The target is a bacterial DUF2171 domain-containing protein.

Target sequence: MFDPSHVEIGDQTYLEEGGDPFGAVRGVRGEALVVWIQNAGDFEVPFGAVRSAHDHKVVLDPDRIDDALRDAIAHAEDALLSPREEIE

Starting nanobody, numbered sequentially along the chain: QVQLQQSGGGLVQAGGSLRLSCAASGRGSIIFQTGWFRQAPGKEREFVGGIDRFLDTITYADSVRGRFTISRDDAKATVYLQMNSLKPEDTAVYYCATSTKWSEDLGDPEYPIWGQGTQVTVSS

Backbone model:
């Protein structure tokens, strides 16, 4: 279990080391991190879902996150991937 | 890699208005902050204002406060600069820039990604 005192606001979150970030730590609530996910808002991530936390990066275990969080992560870049379409 | 495409700008009489747009596209980065900057001929580039998507805050330089408004449309990954009550001294090339590392200071963080620039000319 990682030590939440080593996590700082703004530390970026990942599903795998070396991958693309999907969000950033906003804080701690109880026994969970509050993670801001790009274009999806805040989610609670249980400490047990954290694989590692160092060097301003937090890597989550994809097998230990719920479906709502997984879905939010999968769509974090959607607005960036359709920039040429004029959508209201 | 995130890229920024600017639009808007042009020539307007003093007292007029213009709206600039800064659309982000690409993958592989979190967009935390978007700053607007301007540079007039012979002058240093200066911060105009910026938006922090992480803290949901907006900051303006004193010279434009009350006249310029920053807004965003997250569905389009676009940030806008609404410029009202324009003055000849607002004449400059305007740039948007985005930060992919969060910082508390919107005015002078490292901005690795820049738009192409847009000329704004305000005539007397």
């Amino acid at each position: 279990m990682f030590d939440p005192s080593h996590v700082e606001i703004g530390d970026q979150t990942y599903l795998e080391e070396g991958g693309d970030p999907f969000g950033a730590v906003r804080g701690v609530r109880g026994e969970a991190l509050v993670v801001w996910i790009q274009n999806a808002g805040d989610f609670e991530v249980p400490f047990g879902a954290v694989r590692s936390a160092h060097d301003h990066k937090v890597v989550l275990d994809p097998d230990r996150i719920d479906d709502a969080l997984r879905d939010a992560i999968a769509h974090a870049e959607d607005a960036l991937l359709s920039p040429r379409e004029e959508i209201e | 890699q995130v890229q920024l495409q600017q639009s808007g700008g042009g020539l307007v009489q003093a007292g007029g208005s213009l709206r600039l747009s800064c659309a982000a596209s690409g993958r592989g980065s979190i967009i935390f902050q978007t700053g607007w900057f301007r540079q007039a001929p012979g002058k240093e580039r200066e911060f105009v204002g910026g938006i922090d998507r992480f803290l949901d805050t907006i900051t303006y330089a004193d010279s434009v406060r009350g006249r310029f408004t920053i807004s965003r449309d997250d569905a389009k990954a676009t940030v806008y600069l609404q410029m009202n009550s324009l003055k000849p001294e607002d004449t400059a090339v305007y740039y948007c820039a985005t930060s992919t590392k969060w910082s508390e200071d919107l005015g002078d963080p490292e901005y690795p990604i820049w738009g192409q620039g847009t000329q704004v000319t305000v005539s007397s």

All structures and binding effects here are computed estimates that experiments would have to confirm.

## Trial 1

The binder's Ile31, in CDR1, touches target Leu80 and hydrogen-bonds through its backbone to target Gln38. Phe54, in CDR2, covers target Ile9, Gly10, Ala24, Val25, Arg26 and Trp36. Does changing isoleucine 31 to asparagine and phenylalanine 54 to glycine help or harm binding?

It harms predicted binding greatly, leaving no reliable pose. Losing the ring's broad nonpolar contact is a plausible cause.

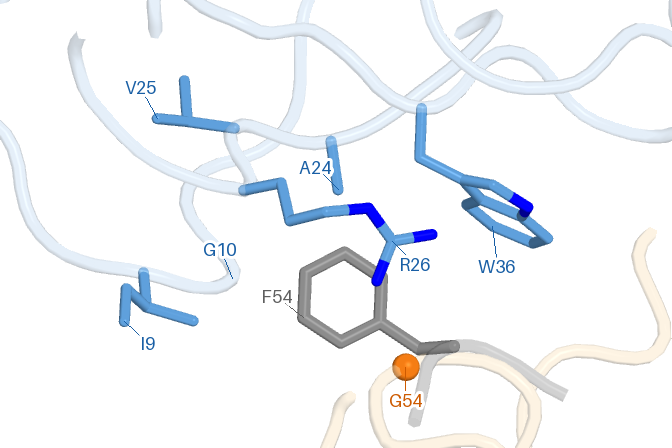
Phenylalanine 54 to glycine is overlaid on the earlier pose near Ala24, Arg26 and Trp36, with the old side chain gray, the new residue orange and the target blue. Only one of the repeated predictions is pictured each time, with dashes for its possible hydrogen bonds; the text counts only contacts that most of the models share.

## Trial 2

The binder's Arg27 rests against target Leu81, and Thr100, in CDR3, makes a backbone hydrogen bond to target Gln12. Do arginine 27 to leucine, phenylalanine 54 to asparagine and threonine 100 to alanine weaken or strengthen the grip?

They weaken the predicted grip sharply. No dependable pose emerges, perhaps because small, polar asparagine cannot replace Phe54's ring.

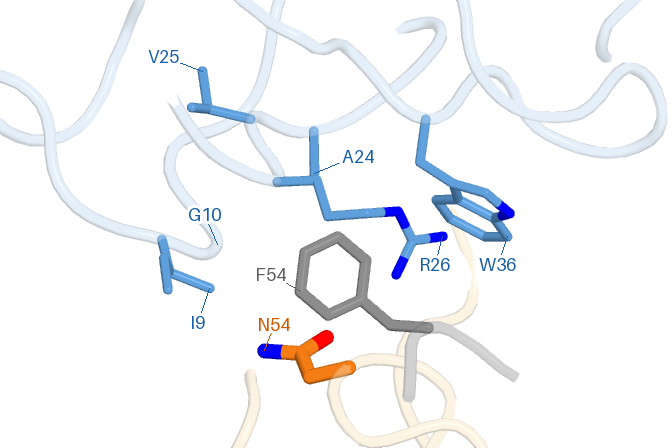
Phenylalanine 54 to asparagine is overlaid on the earlier pose near target Ile9, Val25 and Trp36.

## Trial 3

The binder's Gly26 hydrogen-bonds backbone to backbone with target Leu80, while Ile30 nestles against target Pro21, Phe22, Gly23, Trp36 and Gln38. Do glycine 26 to methionine, arginine 27 to asparagine and isoleucine 30 to serine disrupt association?

Yes, predicted association is severely disrupted, and the binder cannot be placed confidently. Serine probably suits Ile30's largely hydrophobic surroundings poorly.

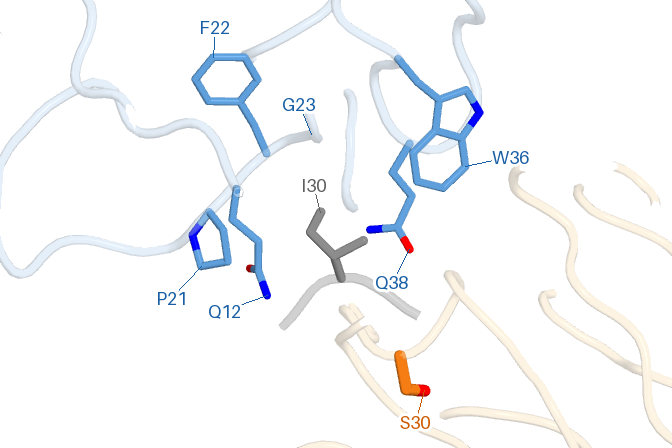
Isoleucine 30 to serine is overlaid on the earlier pose near target Pro21, Phe22 and Trp36.

## Trial 4

The binder's Gly26, Ile31 and Thr100 make backbone hydrogen bonds to target Leu80, Gln38 and Gln12, respectively. Do glycine 26 to tyrosine, isoleucine 31 to threonine and threonine 100 to aspartate help or harm?

They harm modelled binding. Tyr26 meets target Gln38 and Thr31 keeps its bond, but neither holds Leu80. Asp100 has no lasting contact, and Arg27 leaves target Leu81. These losses together may explain the decline.

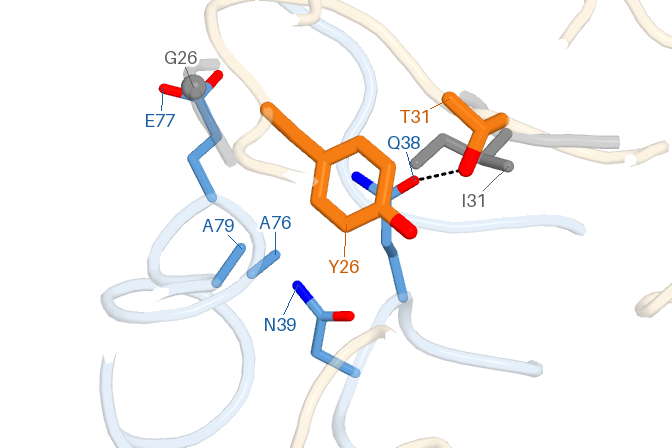
Glycine 26 to tyrosine and isoleucine 31 to threonine appear near target Gln38 and Asn39, with the old binder overlaid on the new pose.

## Trial 5

The binder's Gly28 makes a backbone hydrogen bond to target Glu77, and Phe32 lies against target Gln12, Ala24 and Trp36. Do glycine 28 to alanine, phenylalanine 32 to alanine and phenylalanine 54 to tyrosine loosen or tighten the hold?

They loosen the predicted hold drastically, with no trustworthy pose. Alanine probably leaves a gap where Phe32 sat, and tyrosine's hydroxyl may also fit badly.

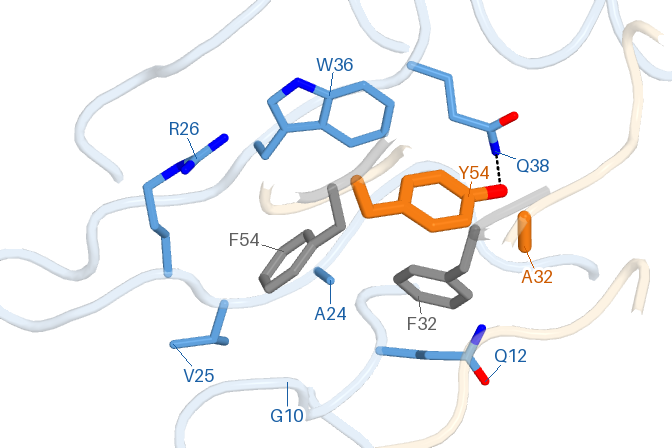
Phenylalanine 54 to tyrosine and phenylalanine 32 to alanine appear near target Gln12, Ala24 and Trp36.

## Trial 6

The binder's Arg53 leans on target Trp36 and hydrogen-bonds to target Gln38 and Asn39. Do isoleucine 31 to glutamine and arginine 53 to aspartate disrupt association?

No, predicted association is about the same, so the starting design remains the best so far. Gln31 keeps the backbone bond to Gln38, and Asp53 touches Trp36 and adds a backbone bond there. Arg27 gains a salt bridge with target Asp20, while Gly28 loses target Glu77. Position 53 apparently needs no positive charge.

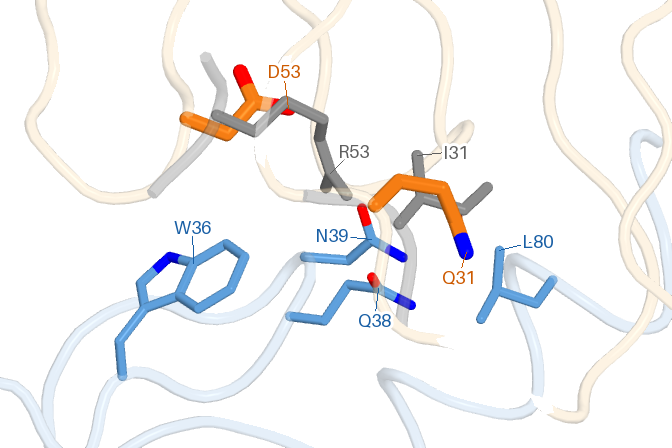
Isoleucine 31 to glutamine and arginine 53 to aspartate appear near target Trp36, Gln38 and Asn39.

## Trial 7

The binder's Ser29 only grazes target Pro21, Gln38, Glu77 and Leu80, while Phe32 and Phe54 both meet Ala24 and Trp36. Do serine 29 to glycine, phenylalanine 32 to isoleucine and phenylalanine 54 to glycine help or harm?

They harm predicted binding. Gly29 remains peripheral, Ile32 just brushes Ala24, and Gly54 keeps only the backbone bond to target Arg26. Ile30 also loses Trp36, and Gly28 and Arg53 lose hydrogen bonds. The rings seem to supply packing that smaller residues cannot.

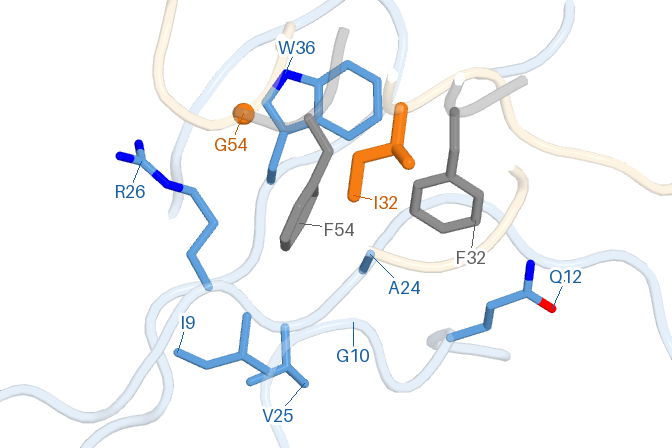
Phenylalanine 54 to glycine and phenylalanine 32 to isoleucine appear near target Ala24, Arg26 and Trp36.

## Trial 8

Do serine 29 to phenylalanine, isoleucine 31 to threonine beside target Leu80, and phenylalanine 54 to tyrosine over target Val25 weaken or strengthen the grip?

They weaken the computed grip greatly, and no convincing pose remains. Thr31 allowed a pose in trial 4, so suspicion falls more on Phe29's bulk or Tyr54's hydroxyl.

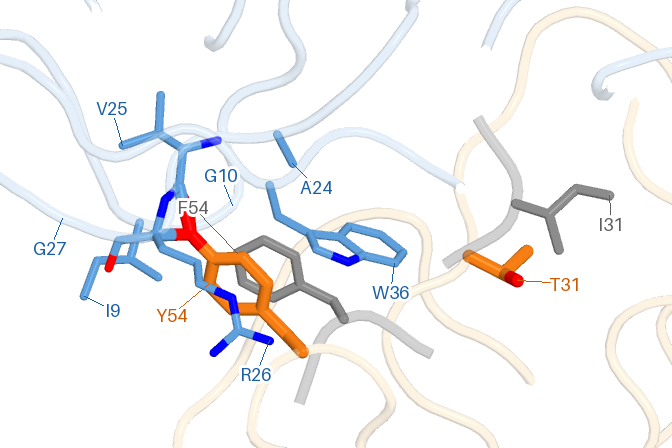
Phenylalanine 54 to tyrosine and isoleucine 31 to threonine are shown with target Ile9, Val25 and Trp36.

## Trial 9

The binder's Phe32 and Arg53 both touch target Trp36. Do phenylalanine 32 to serine and arginine 53 to leucine disrupt association?

Yes, predicted association suffers badly, leaving the pose uncertain. Since position 53 accepted aspartate, losing Phe32's ring is the likelier cause.

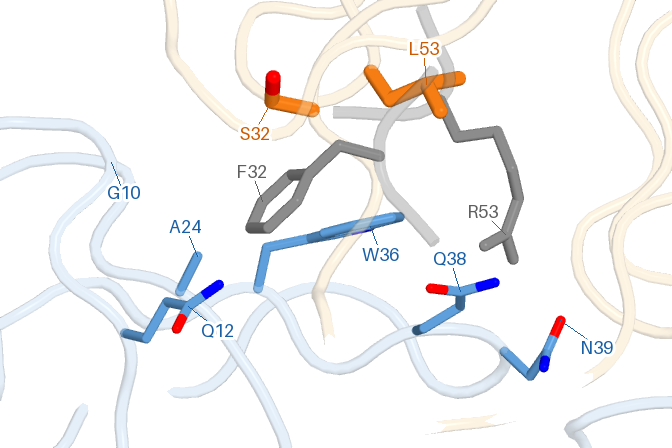
Arginine 53 to leucine and phenylalanine 32 to serine appear near target Ala24, Trp36 and Gln38.

## Trial 10

The binder's Gly26, Arg27 and Gly28 engage target Leu80, Leu81 and Glu77, respectively. Do glycine 26 to serine, arginine 27 to histidine and glycine 28 to serine help or harm?

They harm modelled binding. Ser26 makes no persistent contact, His27 and Ser28 merely skim target Leu80 and Asp20, and Arg53 loses its hydrogen bonds. The altered loop may follow the target's helix less closely.

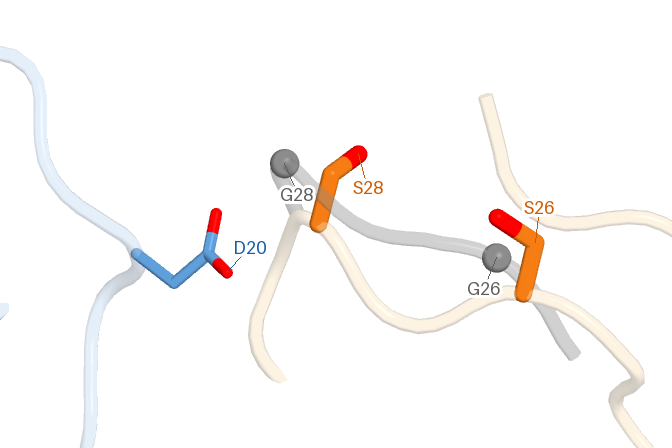
Glycine 26 to serine and glycine 28 to serine appear with target Asp20, the old binder overlaid on the new pose.

## Trial 11

The binder's Gly26 and Ile31 both meet target Leu80, and Lys101 lightly touches target Gln12. Do glycine 26 to leucine, isoleucine 31 to histidine and lysine 101 to tyrosine weaken or strengthen the grip?

Neither: the predicted grip is essentially unchanged, and the mutations are not kept. Leu26 and Tyr101 make only glancing contacts, while His31 retains the backbone bond to target Gln38. Arg27 loses target Leu81 and Arg53 its hydrogen bonds, suggesting that these contacts are dispensable.

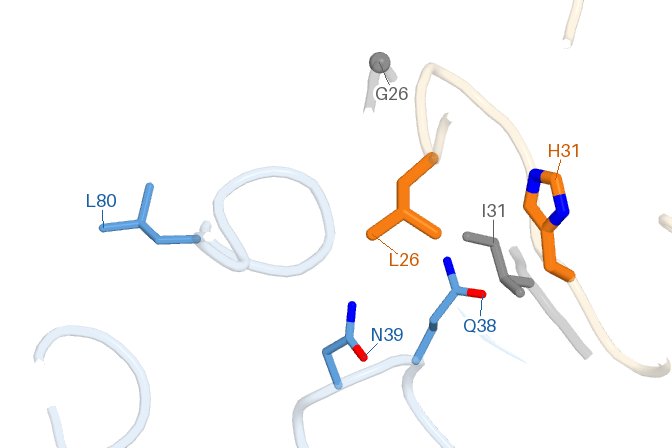
Isoleucine 31 to histidine and glycine 26 to leucine appear near target Gln38, Asn39 and Leu80.

## Trial 12

The binder's Ile30, Phe32 and Phe54 all touch target Trp36. Do isoleucine 30 to threonine, phenylalanine 32 to glutamine and phenylalanine 54 to tyrosine disrupt association?

Yes, severely, and the prediction yields no credible pose. Each mutation adds polarity, which this hydrophobic cluster probably tolerates poorly.

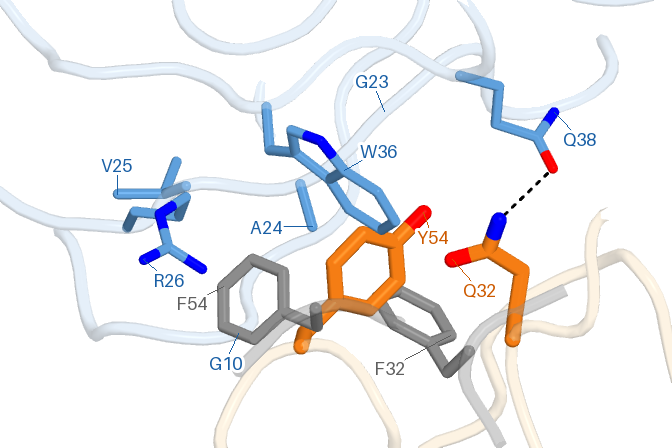
Phenylalanine 54 to tyrosine and phenylalanine 32 to glutamine appear near target Ala24, Val25 and Trp36.

## Trial 13

The binder's Arg27 meets target Leu81, while Ile30 and Arg53 share target Trp36 and Gln38. Do arginine 27 to tyrosine, isoleucine 30 to valine and arginine 53 to phenylalanine help or harm?

They help predicted binding, giving a new best design so far. In a shifted pose, Tyr27 rests on target Asp78, and Val30 keeps Phe22, Trp36 and Gln38 while reaching Ala76 and Glu77. Phe53 lies against Trp36. Valine's nonpolar character and the added aromatic contact may outweigh the lost hydrogen bonds, though no mutation can be credited alone.

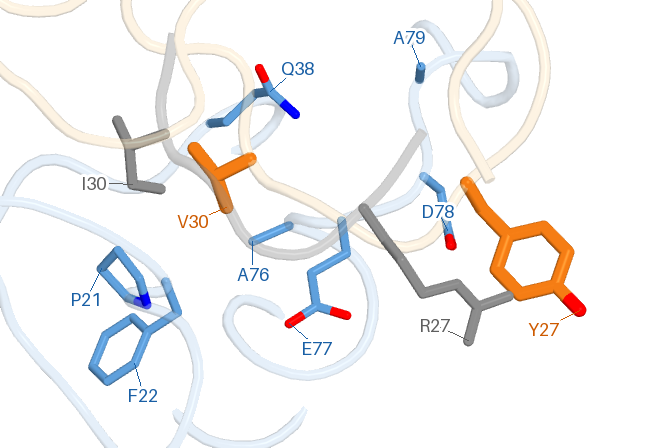
Isoleucine 30 to valine and arginine 27 to tyrosine appear near target Phe22, Glu77 and Asp78.

## Trial 14

In this new design, Tyr27 touches target Asp78, and Trp102, in CDR3, contacts target Gly10 and Gln12, with a backbone bond to the latter. Do tyrosine 27 to arginine and tryptophan 102 to phenylalanine weaken or strengthen the grip?

They strengthen the predicted grip, and both carry forward. The pose shifts again: Arg27 makes only light contacts, and Phe102 settles against target Ile9 and Gly10. Gly28 regains its bond to target Glu77. The smaller ring may fit better, though the reversion could also contribute.

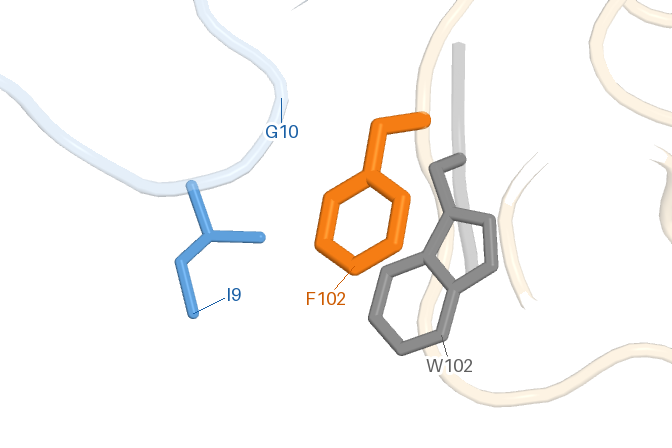
Tryptophan 102 to phenylalanine appears near target Ile9 and Gly10, with the old binder overlaid on the new pose.

## Trial 15

In the best design so far, Gly26 bonds to target Leu80, Ser29 is peripheral, and Phe54 covers its original patch. Do glycine 26 to arginine, serine 29 to phenylalanine and phenylalanine 54 to aspartate disrupt association?

Yes, predicted association is far weaker. The binder shifts, Arg26 finds no stable partner, Phe29 hardly touches the target, and Gly28 and Ile31 lose their backbone bonds. Asp54 keeps target Trp36 and forms a salt bridge with target Arg26, apparently a poor exchange for the ring's packing.

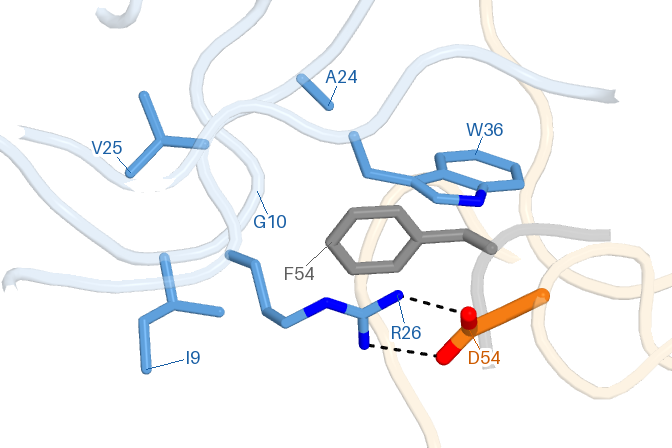
Phenylalanine 54 to aspartate appears near target Ile9, Arg26 and Trp36.

## Trial 16

The binder's Asp52, in CDR2, and Asp105 and Pro109, in CDR3, make no sustained target contact. Do aspartate 52 to asparagine, aspartate 105 to glycine and proline 109 to glutamate help or harm?

They help predicted binding and are kept. The replacements make no sustained contact either, so contacts do not explain the gain.

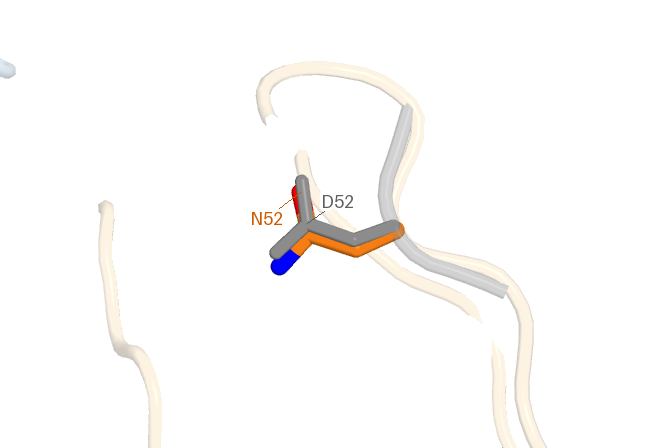
Aspartate 52 to asparagine is shown, with no target residue close enough to draw.

## What the target wants

Trial 16 gives the best design overall, confidently modelled and predicted to bind far better than the start. It carries Val30, Asn52, Phe53, Phe102, Gly105 and Glu109.

Final sequence: QVQLQQSGGGLVQAGGSLRLSCAASGRGSVIFQTGWFRQAPGKEREFVGGINFFLDTITYADSVRGRFTISRDDAKATVYLQMNSLKPEDTAVYYCATSTKFSEGLGDEEYPIWGQGTQVTVSS

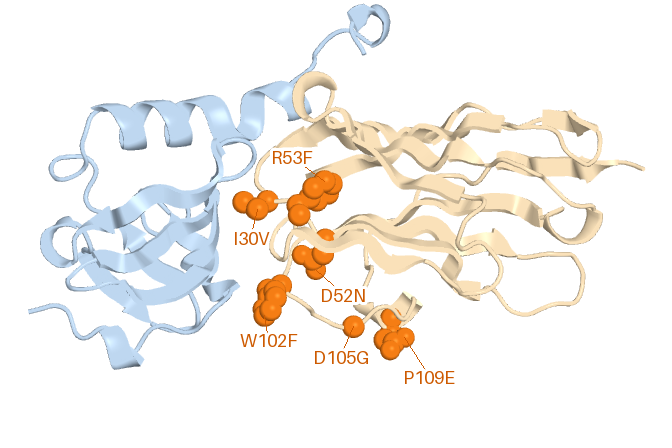
The final complex shows the target in pale blue, the binder in pale orange and the changed side chains as orange spheres.

The predictions favor nonpolar side chains on the target's strands around Ala24 and Trp36. On the binder, that means phenylalanine at 32 and 54, and valine or isoleucine at 30. Phe53 against target Trp36 and Phe102 against target Ile9 and Gly10 extend this surface, although neither was tested alone.

Backbone hydrogen bonds hold the edges, linking binder Gly26, Gly28, Ile31 and Thr100 to target Leu80, Glu77, Gln38 and Gln12, respectively. Positions 26 and 31 tolerate some substitution. The predictions argue against polar residues at 30 and against replacing Phe32 or Phe54, even with tyrosine at 54: every such variant fares worse, though always alongside other mutations.